Tuning a minibinder against a DUF4189 domain-containing protein

The target is a DUF4189 domain-containing protein from Mycobacterium arosiense.

Target sequence: MLAGLGALIVAVPGLASAQPRYVGVVIGYGAAGLPQATSSVGASAQEASQGALLKCHERLATCALAATSTQCIGVAIGFGTKWMDAEGPDRRSAEANARARLAEMASDMSSDIPELPPVISSSCASD

Starting binder sequence: NEAEKKIAELKKEILATLDEIIAASVEFNAENEKILKEAAEKLAKVSPGDKKARKKIKKEAMKRLEKAFEKYFKEAQKLMAKVRKLFKQIDALQ

Predicted starting complex, target first:
Amino acid sequence: MLAGLGALIVAVPGLASAQPRYVGVVIGYGAAGLPQATSSVGASAQEASQGALLKCHERLATCALAATSTQCIGVAIGFGTKWMDAEGPDRRSAEANARARLAEMASDMSSDIPELPPVISSSCASD
Amino acid sequence: NEAEKKIAELKKEILATLDEIIAASVEFNAENEKILKEAAEKLAKVSPGDKKARKKIKKEAMKRLEKAFEKYFKEAQKLMAKVRKLFKQIDALQ
Repeated sequence: MLAGLGALIVAVPGLASAQPRYVGVVIGYGAAGLPQATSSVGASAQEASQGALLKCHERLATCALAATSTQCIGVAIGFGTKWMDAEGPDRRSAEANARARLAEMASDMSSDIPELPPVISSSCASD
Repeated sequence: NEAEKKIAELKKEILATLDEIIAASVEFNAENEKILKEAAEKLAKVSPGDKKARKKIKKEAMKRLEKAFEKYFKEAQKLMAKVRKLFKQIDALQ
């Protein structure tokens, strides 16, 4: 019992010495031309990015790297090809930041053609 | 065996091609950050109540972001087409 609790305490120093984890997020386009986010976790930004691109390629025709992070990446996808990503310390923050970035960049839209609500997602290095 | 060695070489080339996409993404992200920074500086010089001027600044920034994306997307599509060809060669060896 104490050895298990000691392992948790030791695990904190071990986690501090452990390799950082990275998440990579890729935006891909399916046959209908709608964007989709794909993610992967790896021991480096490069590995996470490569994994995300490979995973996206398995299912989608066109894939582009959006971001890498040691925390979380939110993605806000608007109608058409509009999207923004943002980093945050947790899912909620990353999603809110991405939504805010997309909203800031919205063009002056006619009130006759309302913009659809964005599709929001997030991916974290802890995943 | 020789097929396994060729497959390993093709996988290595795939990873190298993905690295080219990653490098292009770094340049694309830097351009996006520049565009957003310049838009923010312009917005800081305009009254919060001057909605017409603020909308114009945001619309200009969005056009620049879309242009930067189109450039990156064309390059990424070209490189991914190469990746797909490499995967087909691997499939042919299995």

All structures and binding effects described here are computer predictions, not measurements.

What does D19Y do to the binder? It replaces an acid in helix 1 with an aromatic ring. The starting design has no reliable placement on the target, so D19 has no known partners.

Result: The mutation is predicted to weaken binding. The placement remains uncertain, so no contact explains why, and the starting design stays the parent sequence.

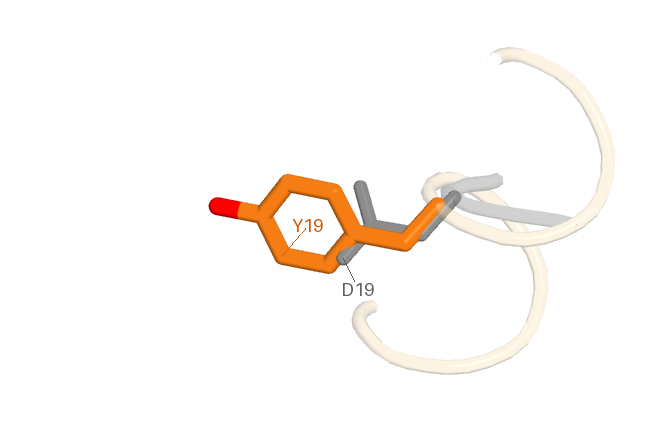
D19Y, with the old side chain in gray and the new in orange; target residues, blue in these close-ups, are too distant to appear. The close-ups each come from a single predicted structure, whose polar contacts are dashed; some don't hold up in repeat predictions, and the text doesn't count them.

How does I22T+S25V+R84A fare? It makes position 22 more polar and position 25 greasier in helix 1, and removes a positive charge from helix 2.

Result: The modelled interaction gets weaker. With still no trustworthy pose, the three effects cannot be separated.

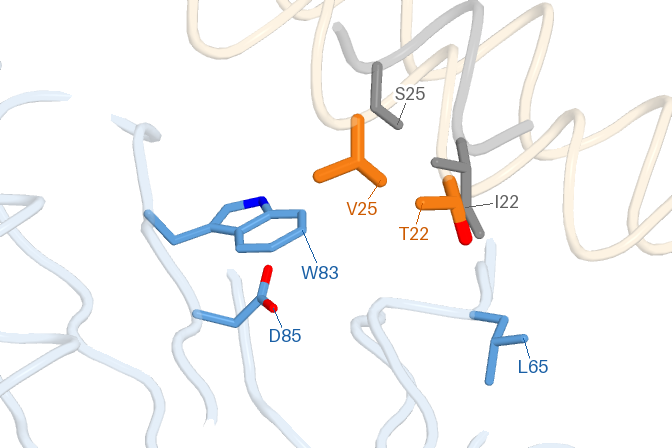
I22T and S25V, with target L65, W83 and D85.

What about D19P+A61D+Y72K, which puts proline in helix 1 and two charged side chains in helix 2?

Result: This mutant is predicted to diminish binding, and its position is unresolved. Proline lacks the backbone NH that a helix uses for hydrogen bonding, which may contribute.

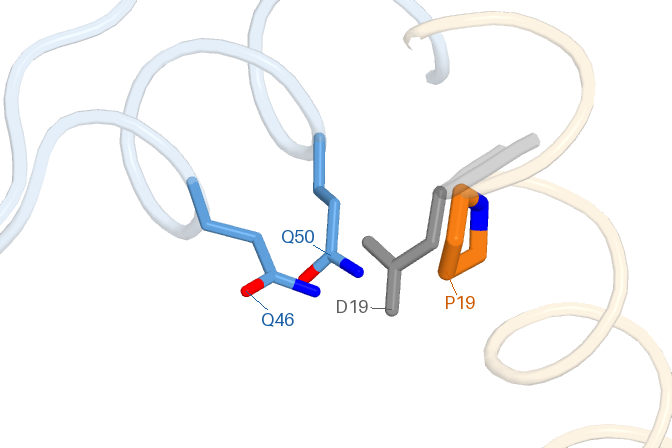
D19P, with target Q46 and Q50.

What happens when E66A+A76R removes an acid from helix 2 and adds an arginine?

Result: Predicted binding weakens. The added positive charge brings no dependable docking, and the cause of the loss is unclear.

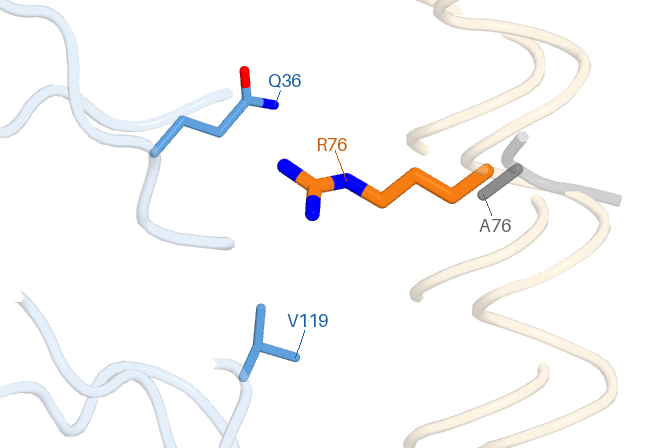
A76R, with target Q36 and V119.

How does the binder respond to D19L+I22T+Y72M, which trades an acid for leucine, isoleucine for threonine and a ring for a flexible chain?

Result: The modelled interaction gets weaker, with no settled contacts to interpret.

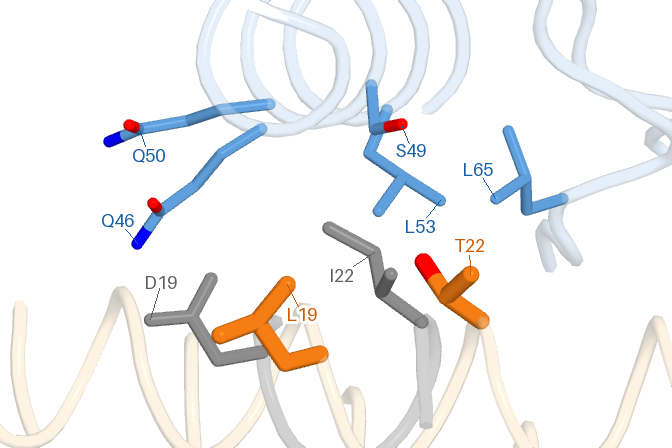
D19L and I22T, with target Q46, S49, Q50, L53 and L65.

What is the effect of placing three rings along helix 1 with D19H+E33Y+L36Y?

Result: They are predicted to diminish binding. Rings can bury considerable surface, but these lead to no convincing pose.

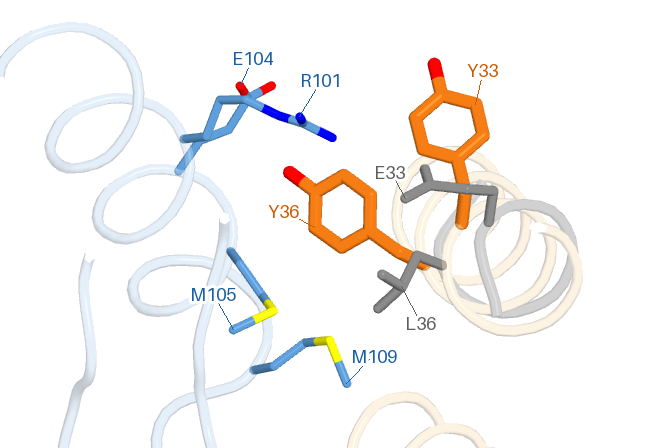
E33Y and L36Y, with target R101, E104, M105 and M109.

What does I22W do alone, keeping the position hydrophobic while greatly enlarging it?

Result: Tryptophan is predicted to weaken binding. It may be too bulky, though the uncertain placement makes that a guess.

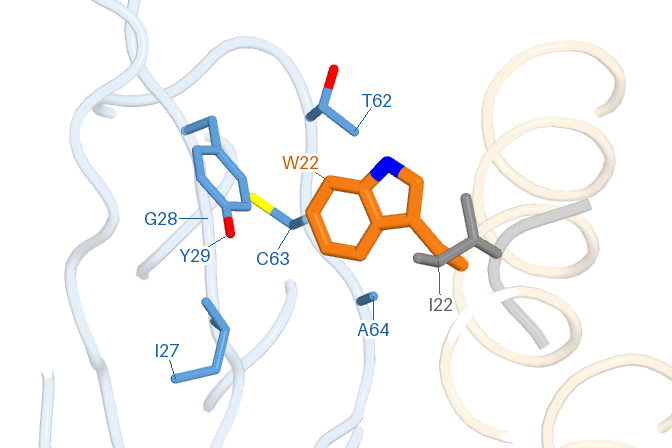
I22W, with target I27, G28, Y29, T62, C63 and A64.

How about I22F+V83M+F87N, which puts a smaller ring at 22, lengthens position 83 and makes position 87 polar?

Result: The modelled interaction gets weaker and the docking stays ambiguous. None of the mutations so far is kept.

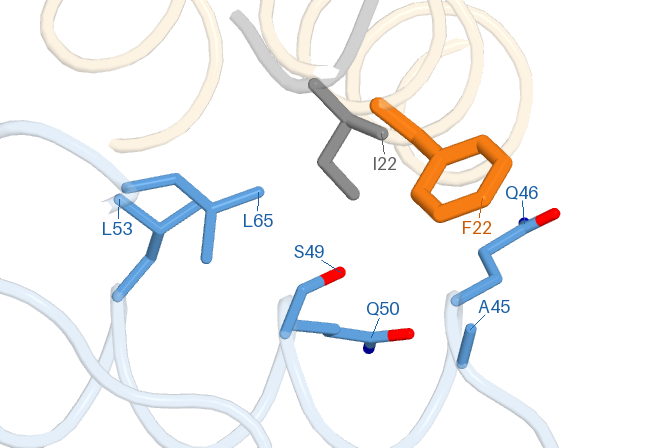
I22F, with target A45, Q46, S49, Q50, L53 and L65.

What follows from K51R, which exchanges one positive side chain for another in helix 2? K51 has no established partner either.

Result: K51R is predicted to boost binding and joins the parent sequence. The binder now takes a well-defined position, with R51 forming a salt bridge to D108 in a target loop. Arginine's broad guanidinium group pairs well with carboxylates, which may help settle the pose.

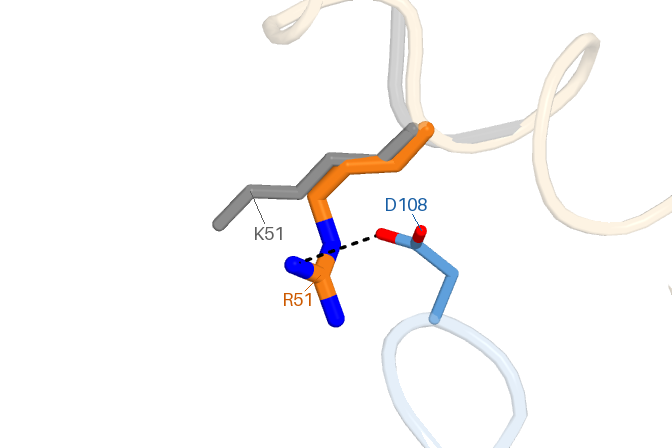
K51R, with target D108.

How does this parent respond to I22S+R84Y? Binder I22 rests against target S49 and L65, while binder R84 lies against target H57 and hydrogen bonds to the backbone of target A61.

Result: The pair is predicted to weaken binding sharply, and the defined pose is lost. Serine probably cannot fill isoleucine's space, and tyrosine may not reproduce arginine's hydrogen bond. Either could be responsible.

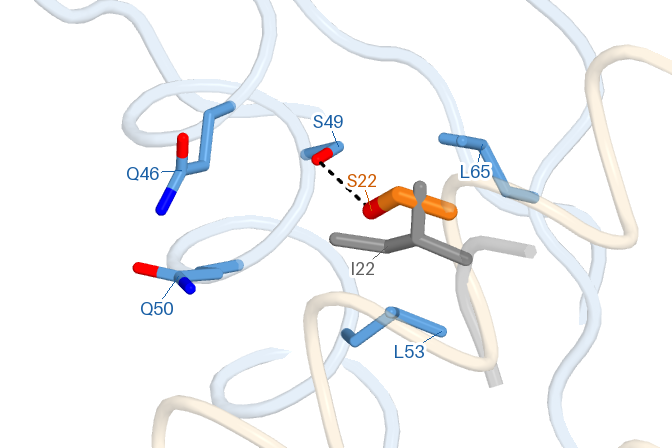
I22S, with target Q46, S49, Q50, L53 and L65.

What does L15M+R51E+F73M do? Binder L15 grazes target Q50, R51 pairs with target D108, and F73 sits against target T62.

Result: The modelled interaction gets weaker and the placement becomes unreliable. An acid at 51 would be expected to repel D108, although the two methionines could also contribute.

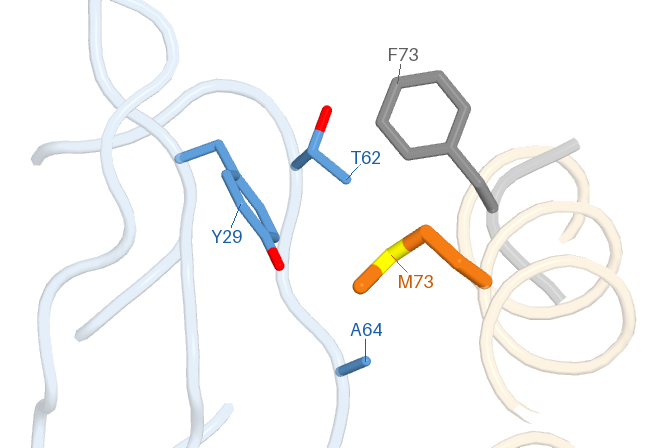
F73M, with target Y29, T62 and A64.

What happens with S25Q, a longer polar side chain where binder S25 meets L65 on a target strand?

Result: This single mutation is predicted to diminish binding greatly, leaving no clear pose. Helix 1 probably passes too close to the strand to accommodate glutamine.

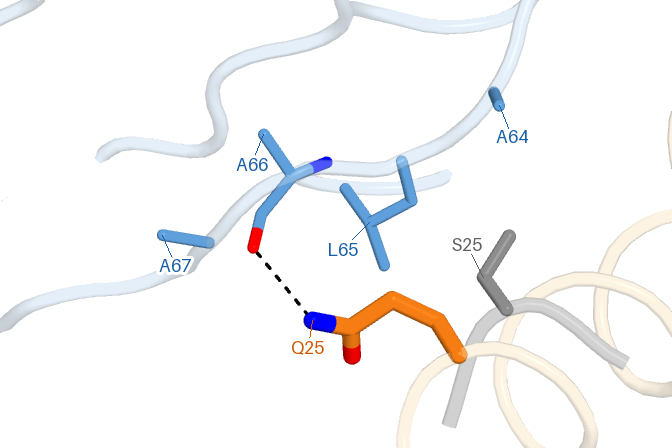
S25Q, with target A64, L65, A66 and A67.

How does L18N+K59D+E66N fare? Binder L18 nestles against Q50, L53 and L54 on a target helix. Binder K59 lies along target M109 and forms a salt bridge with D112, while binder E66 only brushes target K82.

Result: Predicted binding falls steeply, and the binder loses its defined position. Asparagine is a poor match for two leucines, and aspartate at 59 would face another acid. Both are plausible causes, but neither is tested alone.

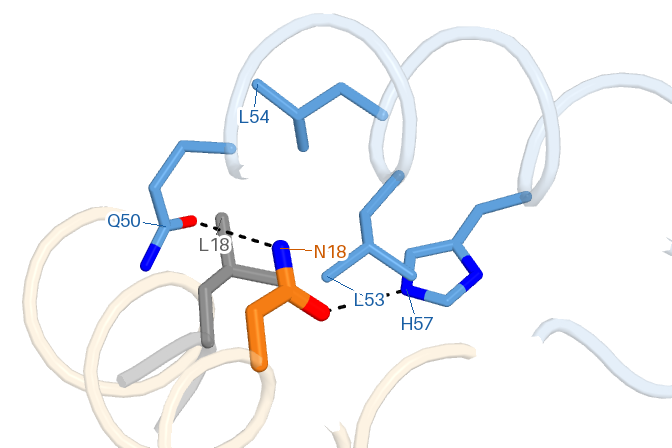
L18N, with target Q50, L53, L54 and H57.

What about K55R+M80F in helix 2? Binder K55 touches target D108, hydrogen bonds to S111 and both touches and forms a salt bridge with D112. Binder M80 leans on target H57.

Result: The pair is predicted to strengthen binding greatly, and both mutations enter the parent sequence. R55 keeps only the D112 salt bridge, while F80 contacts target C63 as well as H57. The rigid ring may fill this site better than methionine, but arginine's share of the gain is unknown.

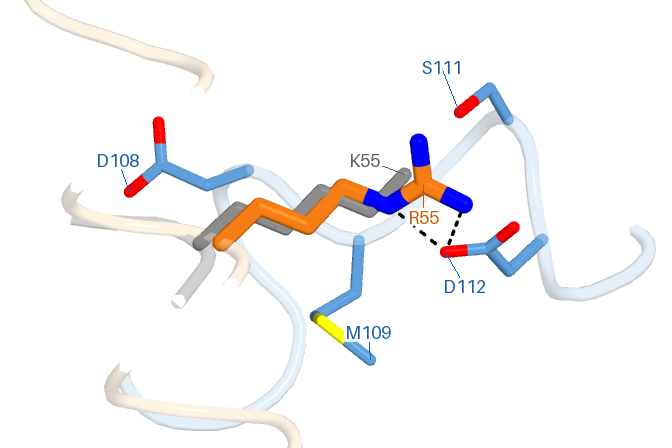
K55R, with target D108, M109, S111 and D112.

What does D19E+F73Y do, lengthening an acid and adding a hydroxyl to a ring? Binder D19 hydrogen bonds to target Q46 and Q50, and F73 rests on target T62.

Result: Predicted binding is essentially unchanged, so the parent sequence stays. E19 keeps both hydrogen bonds and also lies against Q46, Y73 still meets T62, and binder F80 now reaches T62 too. Both mutations preserve the working chemical group, which may explain the tolerance.

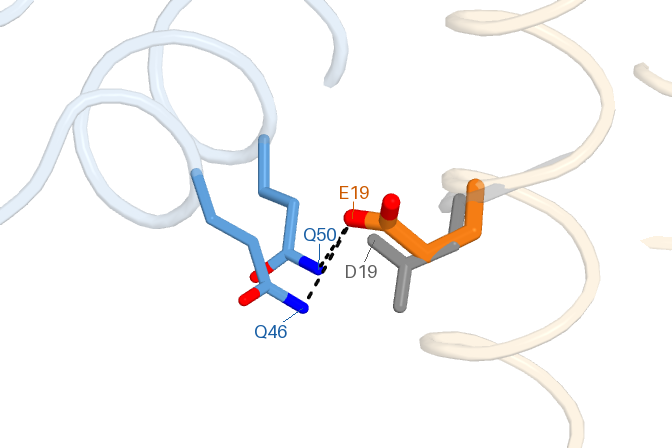
D19E, with target Q46 and Q50.

How does L65M+F73Y+R84E in helix 2 compare? The binder's L65 has no lasting contact with the target, F73 rests on target T62, and R84 lies against target H57.

Result: The modelled interaction gets stronger, and all three mutations are kept. E84 hydrogen bonds to H57 while still lying against it, M65 skims target K82 and M105, and Y73 stays on T62. Binder R55 also gains a hydrogen bond to the backbone of target D108. A carboxylate is a good acceptor for a histidine NH, making E84 a plausible contributor, though its effect is not isolated.

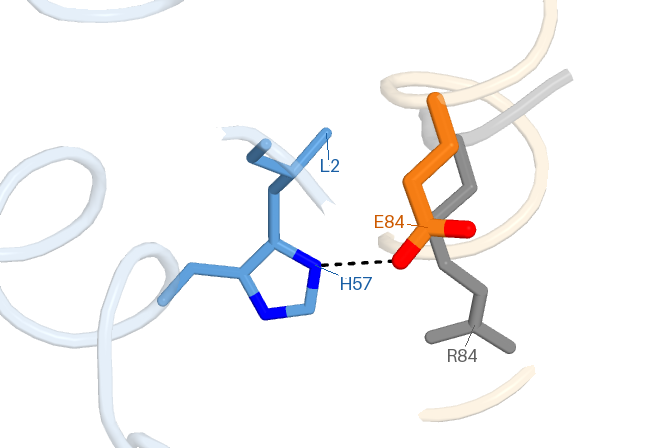
R84E, with target L2 and H57.

The best design overall carries K51R+K55R+L65M+F73Y+M80F+R84E, all in helix 2. It has a confidently modelled interface and is predicted to bind far more strongly than the start.

Final binder sequence: NEAEKKIAELKKEILATLDEIIAASVEFNAENEKILKEAAEKLAKVSPGDRKARRKIKKEAMKRMEKAFEKYYKEAQKLFAKVEKLFKQIDALQ

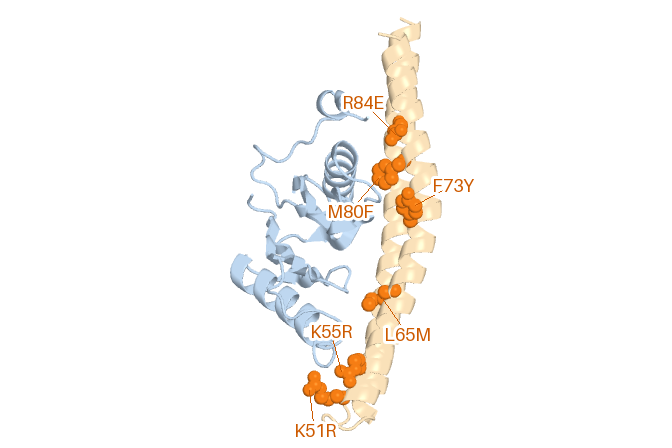
The final complex, with the target in pale blue, the binder in pale orange and the side chains that differ from the start as orange spheres.

What, then, does this target want from a binder? Against its acidic loop, the predictions favor long, positive side chains. Binder R54 and K58 pair with target D108, R55 bonds to that residue's backbone, and K59 pairs with D112. Their hydrocarbon stems matter to the packing too, with R55, K58 and K59 lying on target M109. Arginine at 51 is favored because it first gives a defined pose, although its salt bridge is not among the final contacts.

Along the target helix from Q46 to H57, the predictions favor hydrophobic packing with polar partners at either end. Binder L18, I21, I22 and F87 cover target L53 and L54, and an acid at 19 bonds to Q46 and Q50. Target H57 is met by a ring at 80 and a glutamate at 84.

Around target residues 62 to 66, the favored arrangement combines rings with backbone hydrogen bonds. Binder F69 and Y73 rest on T62, while Y72, N29 and the small S25 bond to the target backbone. Elsewhere, binder E33 pairs with target R101, and binder L36 and M62 pack against target M84 and M105, respectively.

The predictions argue most directly against glutamine at 25, tryptophan at 22 and tyrosine at 19. Evidence from combined mutations also discourages polar residues at 18 and 22, proline in helix 1, and acids at 51 or 59 facing the target's acidic loop.